A nanobody against an AraC-type arabinose-binding/dimerisation domain

Let's begin with the surface the binder covers: a short helix, parts of nearby strands and several loops, with charged side chains scattered among hydrophobic ones. It belongs to our target, an AraC-type arabinose-binding/dimerisation domain-containing protein from Actinomycetes.

Here is the target: MTVFHTNDRQRITAADLPDDCSVFSSGQFVIRADGTGRFDRHFHDFAEFWMVASGHGTVLVGDTEHPVGPGDIIYTAPGLAHDILDIAEELRIFWLSCDLPPGSDGAHMHRTPGDADKHLVPVRPTYPAGQRG

And here is our starting nanobody: DVQLVESGGGVVQPGGSLRLSCVASGYTISGNAQGWYRQAPGKEREKVAHINYKDYTWYADSAKGRFTISRDESKNTVYLQMNSLRPEDTAAYYCRAVDYEDEELYWGQGTLVTVSS

This is the structural model for those sequences.
């Protein structure tokens, strides 16, 4: 299969990809602006890309906050924590997880047990559009 | 509701063998990752082995060559075959499941392994 309709199925997995593909997984997620968006601050032992399709918000990578908007690509190296701190409007992100290193089981990892609890993502409609870190 | 139920622990002499089982319900092991962890009294929980979605296995140095993780998808069950057991393998052994769909981790309640003469 060459075209994946991630509005119908939000992720692709190993069953969808050849064994020699260097991608562990890919898909999209949406943080809705209706006050129900939640996200867990986490890190991985593999690298990952987030590609902002629409919306604006603030993402955390490591210890640094980054305003993001459409067309931005966020790279998270292995071991680097990442999070979504707030959004101005519905944030739609396509993501791509690089292949797992030897000894990885692909799990979300958390620095503290509290990080594993998904926090509410605040909506800040007056957040200046087009601000970039 | 995800449940992981471990069994197969017990008391065994050094050099003996045990096979641990972890039966999953509310969660499908196929296409996901599972692992075995252990915790000895007074120590931190440590990873012993895992099997990932491509069936690649990983083993801690203390387990390599003696332990084998495997799974039977038709029984939704993950196994840990433990051979050449040593007193230092004495611990509570826990099954952990990674669900890639919801990005959650699930733990079993543990099964006790005691290696003593």
């Amino acid at each position: 299969m060459t075209v994946f309709h991630t509005n119908d199925r939000q992720r692709i997995t190993a069953a969808d990809l050849p064994d020699d593909c260097s991608v562990f997984s890919s898909g999209q997620f949406v943080i809705r602006a209706d006050g129900t968006g939640r996200f867990d601050r986490h890190f991985h032992d593999f690298a990952e890309f987030w590609m902002v399709a629409s919306g604006h918000g603030t993402v955390l990578v490591g210890d640094t906050e980054h305003p993001v908007g459409p067309g931005d690509i966020i790279y998270t190296a292995p071991g680097l924590a990442h999070d979504i701190l707030d959004i101005a409007e519905e944030l739609r992100i396509f993501w791509l997880s690089c292949d797992l290193p030897p000894g990885s089981d692909g799990a979300h990892m958390h620095r503290t047990p509290g990080d594993a609890d998904k926090h509410l993502v605040p909506v800040r409609p007056t957040y200046p559009a087009g601000q970039r870190g | 509701d995800v449940q992981l139920v471990e069994s197969g622990g017990g008391v065994v002499q050094p050099g003996g063998s045990l096979r641990l089982s972890c039966v999953a319900s509310g969660y499908t092991i196929s296409g996901n990752a599972q692992g075995w962890y252990r915790q000895a009294p007074g120590k931190e929980r440590e990873k012993v082995a895992h099997i990932n979605y491509k069936d690649y296995t990983w083993y801690a140095d203390s387990a390599k060559g003696r332990f084998t993780i495997s799974r039977d998808e038709s029984k939704n069950t993950v196994y840990l075959q433990m051979n050449s057991l040593r007193p230092e393998d004495t611990a509570a052994y826990y099954c952990r499941a990674v669900d890639y769909e919801d990005e959650e981790l699930y733990w079993g309640q543990g099964t006790l392994v005691t290696v003593s003469s």

Every structure and outcome I describe is a computed prediction, plausible but never measured. Residues are numbered sequentially along each chain, without an antibody scheme. Each mutant is built on, and compared with, the best design so far, which I call the incumbent.

We start with Y100W in CDR3, the binder's third variable loop. The starting design has no reliable placement on the target, so Tyr100 has no partners I can name. The mutation is predicted to weaken binding. The mutant cannot be placed either, which leaves the comparison tentative and unexplained.

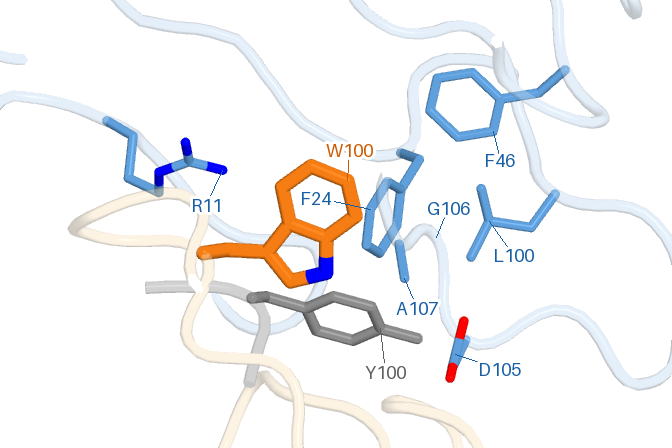
Y100W near target Arg11, Phe24 and Asp105, with the old side chain gray, the new one orange and target residues blue. In every panel, a dashed line is a polar contact in that particular model; the text goes by what most predictions agree on, which may be fewer bonds.

E103D shortens an acidic CDR3 side chain whose partners are likewise unknown. Swapping it in is expected to make a stronger binder. A well-defined complex emerges, with Asp103 forming a salt bridge to target Arg11 and resting against target His108. Since the charge is unchanged, the shorter tether probably positions the carboxylate better. We carry E103D forward.

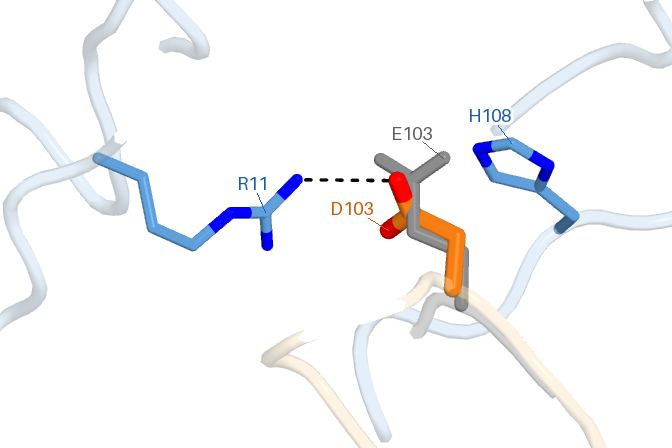
E103D with target Arg11 and His108.

In CDR2, K54V replaces a lysine that only grazes target Asp19. Against the incumbent, predicted binding is far weaker. The binder loses its settled position, suggesting that a long, positive side chain matters near that acid even when direct contact is slight.

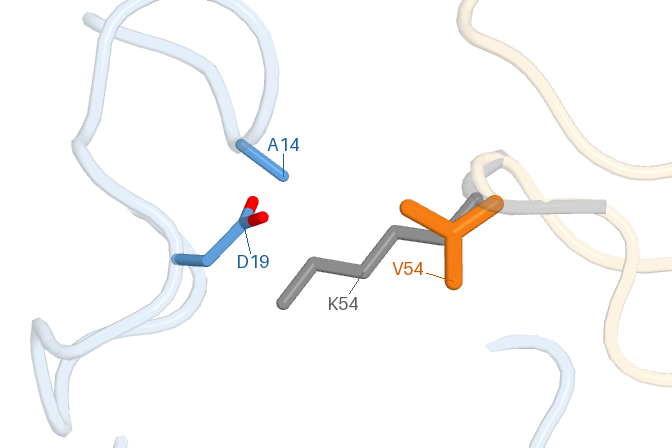
K54V with target Ala14 and Asp19.

D103W puts tryptophan in place of the aspartate that meets target Arg11 and His108. Modelled binding deteriorates sharply. No dependable complex remains, plausibly because a bulky, neutral ring cannot replace the salt bridge.

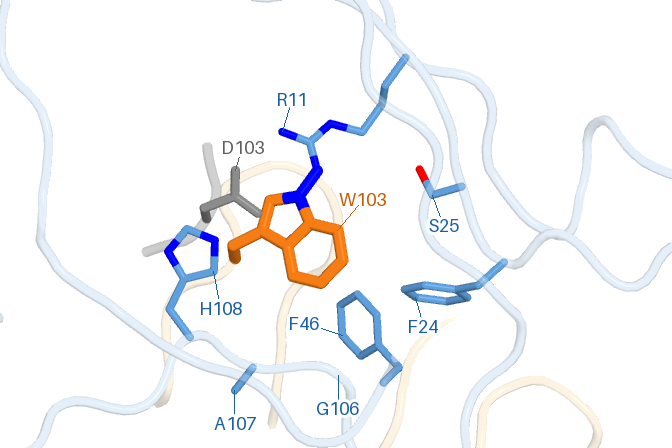
D103W near target Arg11, Phe24 and His108.

R96N/Y100M changes two CDR3 residues. Arg96 pairs with the charge of target Asp105. Tyr100 lies against target Phe24, Asp105 and Gly106, hydrogen-bonds to the Asp105 backbone, and uses its own backbone to bond with target Arg11. This mutant is predicted to associate far less readily than the incumbent. Its position is uncertain, and the lost charge, the lost ring or both could be responsible.

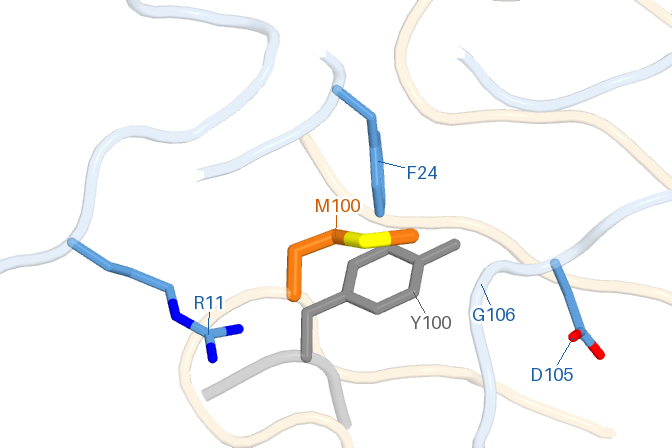
Y100M with target Arg11, Phe24, Asp105 and Gly106.

Y100Q/E104Y replaces that same tyrosine along with CDR3's Glu104, which forms a salt bridge to target Lys118. With these mutations, computed binding appears greatly diminished. There are no trustworthy new contacts to inspect. Again a ring and a charge pair disappear together, and we cannot separate their costs.

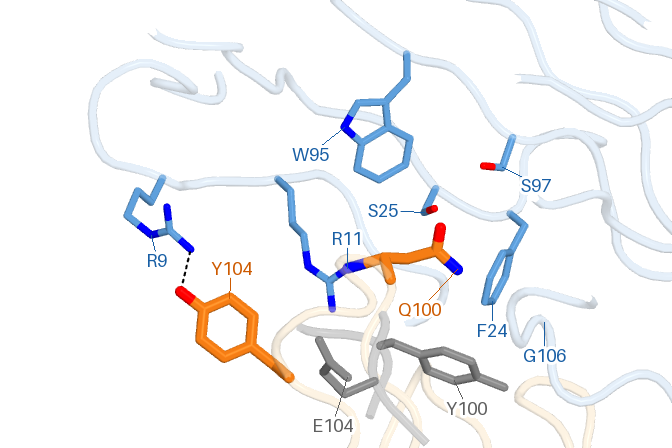
Y100Q/E104Y near target Arg9, Arg11, Phe24 and Trp95.

E101D shortens a CDR3 glutamate that just brushes target Arg11. It is predicted to leave binding about where it was. Asp101 makes glancing contact with target Arg11 and Thr13, so presumably little is gained or lost. We keep Glu101.

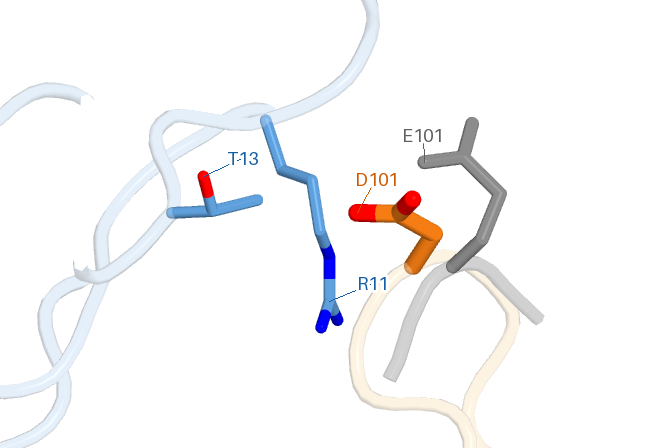
E101D with target Arg11 and Thr13.

H50F alters a CDR2 histidine that sits against the target loop of Gly103, Ser104 and Asp105, hydrogen-bonding to the Ser104 backbone. The swap is expected to give a much weaker binder. The complex becomes ill-defined. Phenylalanine is somewhat larger and has no ring nitrogens for hydrogen bonding, so it likely suits this polar loop poorly.

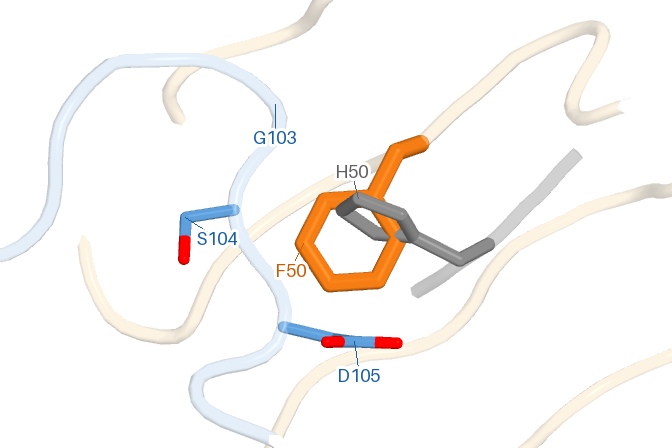
H50F with target Gly103, Ser104 and Asp105.

Over in CDR1, A33P replaces an alanine touching target Asp105. Compared with the incumbent, predicted binding is roughly equivalent. Proline keeps that contact while others shift. Framework Lys47 trades its salt bridge with target Asp105 for a bond to the target's Gly103 backbone, and binder Val98 moves from target Ala107 to Asp105. Binder Trp58 gains contact with target Pro102, while binder Tyr53 loses its packing against target Leu100. These changes may simply cancel, and Ala33 stays.

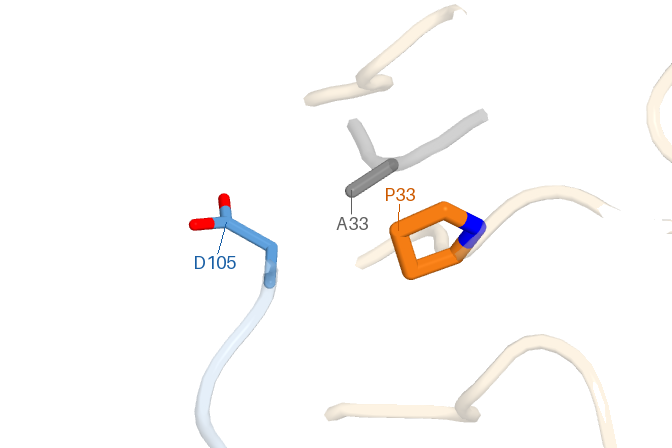
A33P with target Asp105.

A33I/N52T changes that alanine beside target Asp105 together with a CDR2 asparagine that skims target Ser104. Relative to the incumbent, modelled binding falls steeply. No clear arrangement survives. Both new side chains branch close to the backbone and might crowd the target loop, but neither can be singled out.

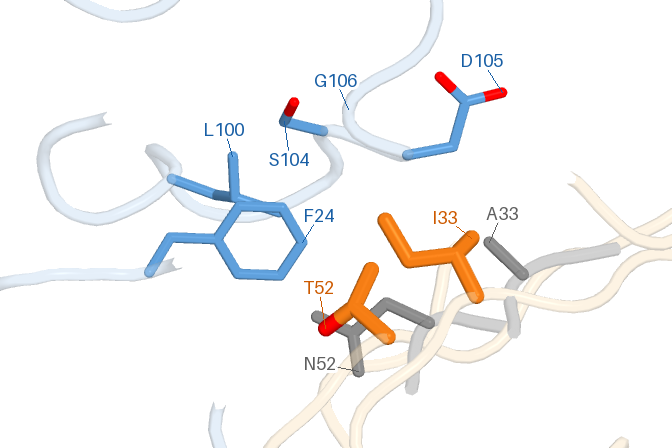
A33I/N52T near target Leu100, Ser104 and Asp105.

Y53R replaces a CDR2 tyrosine nestled against target Ala14, Phe24 and Leu100. The mutant is predicted to associate much less readily. It has no reliable placement, and I infer that this hydrophobic patch accommodates an aromatic ring far better than a charge.

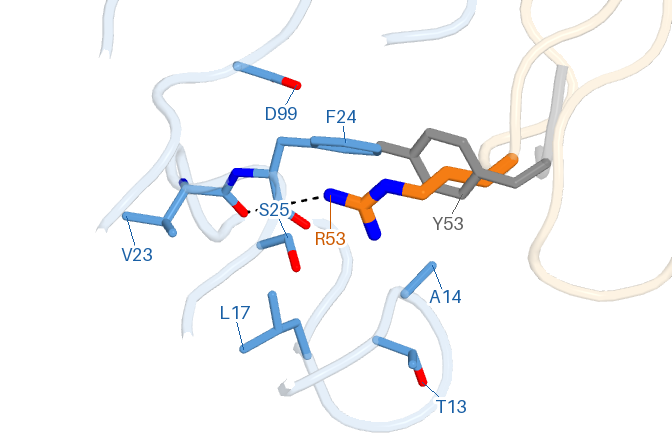
Y53R near target Ala14, Leu17, Phe24 and Asp99.

G31N adds a side chain to a CDR1 glycine that has no consistent target contact. In its presence, computed binding appears enhanced. Asn31 rests on Ala15 in the target's helix, and binder Glu101 gains a salt bridge to target Arg9. The benefit may therefore be partly direct and partly an adjustment elsewhere. G31N joins E103D in the incumbent.

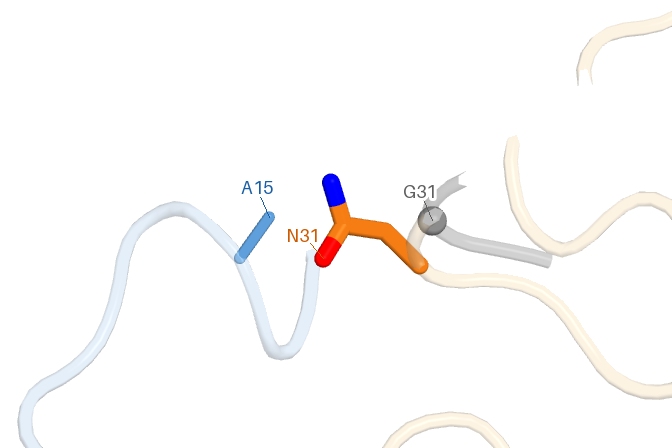
G31N with target Ala15.

Y56R replaces a CDR2 tyrosine with no lasting hold on the target. The mutation is predicted to weaken binding. Arg56 only brushes target Asp99 and Leu100, and the bridge from binder Glu101 to target Arg9 disappears. In this setting, the new charge seems to earn too little to offset that loss.

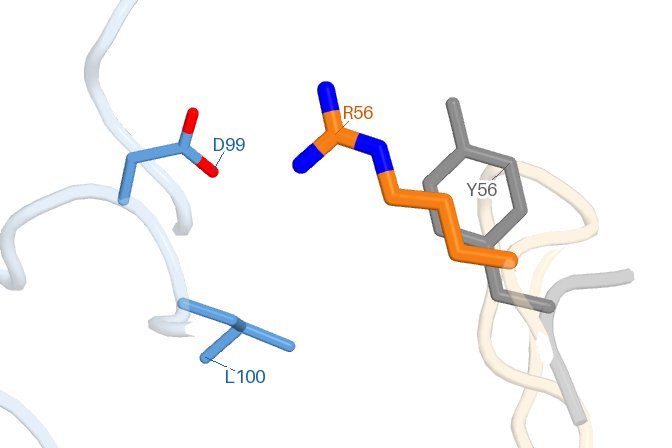
Y56R with target Asp99 and Leu100.

N52I/K54R changes two CDR2 residues. In the current incumbent, Asn52 hydrogen-bonds to the backbone of target Ser104, while Lys54 lightly touches target Asp19 and Asp99. Swapping in the pair is expected to give a stronger binder.

Ile52 packs against target Asp105. Arg54 forms a salt bridge with target Asp19 and hydrogen-bonds to the backbone of target Ala14 and Leu17. Binder Lys47 switches from target Asp105 to the Gly103 backbone, and binder Ala33 and Tyr100 stop packing against Asp105. Arginine's ability to donate several hydrogen bonds is an attractive explanation, but the credit belongs to the pair, and both go forward.

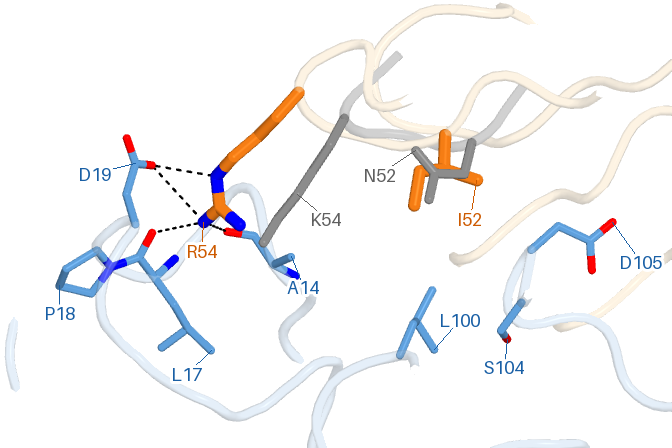
N52I/K54R near target Ala14, Leu17, Asp19, Ser104 and Asp105.

I52F enlarges the residue now lying against target Asp105. Against the incumbent, predicted binding is far weaker. Phe52 finds no stable partner. Binder Asn31 loses target Ala15, and binder Tyr53 gives up target Asp99 and Leu100 while picking up Ala15. Binder Tyr100 gains packing against target Arg11. The ring is probably too large and displaces its neighbours.

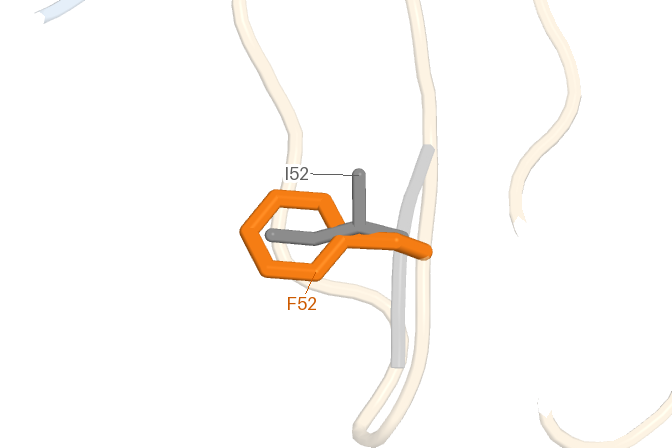
I52F, with the old binder laid onto the new pose and no target residue close enough to draw.

Now Y56R is made on the incumbent carrying N52I/K54R, where Tyr56 still has no regular target partner. Modelled binding improves. Arg56 forms a salt bridge with target Asp99 and hydrogen-bonds to the backbone of target Leu100. Binder Tyr53 also bonds to that backbone, and binder Arg54 adds a bond to the backbone of target Asp19. The same mutation was unfavorable earlier, so the neighbouring changes probably position CDR2 where this arginine can reach its partners. We keep it.

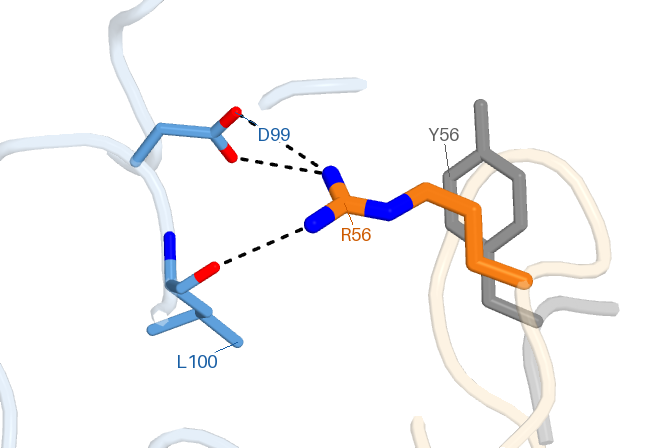
Y56R on the N52I/K54R background, with target Asp99 and Leu100.

The best design overall is thus G31N/N52I/K54R/Y56R/E103D. It has a confidently modelled interface and is predicted to bind far better than the start.

Here is its sequence: DVQLVESGGGVVQPGGSLRLSCVASGYTISNNAQGWYRQAPGKEREKVAHIIYRDRTWYADSAKGRFTISRDESKNTVYLQMNSLRPEDTAAYYCRAVDYEDDELYWGQGTLVTVSS

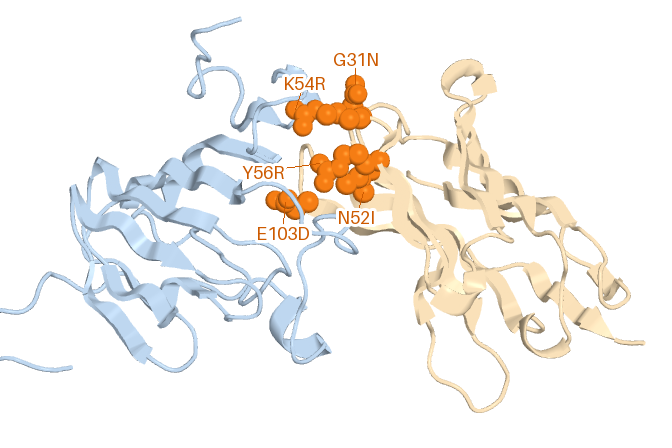
The final complex, with the target pale blue, the binder pale orange and side chains that differ from the start as orange spheres.

So what does this target want? The predictions favor an aromatic core surrounded by matched charges. Binder Tyr53 covers target Ala14, Phe24 and Leu100, and binder Tyr100 also meets Phe24. Binder arginines at 54, 56 and 96 pair with target Asp19, Asp99 and Asp105, respectively, while binder Glu101 and Asp103 pair with target Arg9 and Arg11. Alongside these, the favored binder has a polar His50 and an aliphatic Ile52 against the loop bearing target Asp105, and a small Asn31 against the helix.

The predictions argue against phenylalanine at binder positions 50 and 52, arginine at 53, valine at 54 and tryptophan at 103, and every mutant that replaces Tyr100 fares worse. They favor Arg56 only once Ile52 and Arg54 are present, so a charge that complements this surface seems to help only when its loop can deliver it.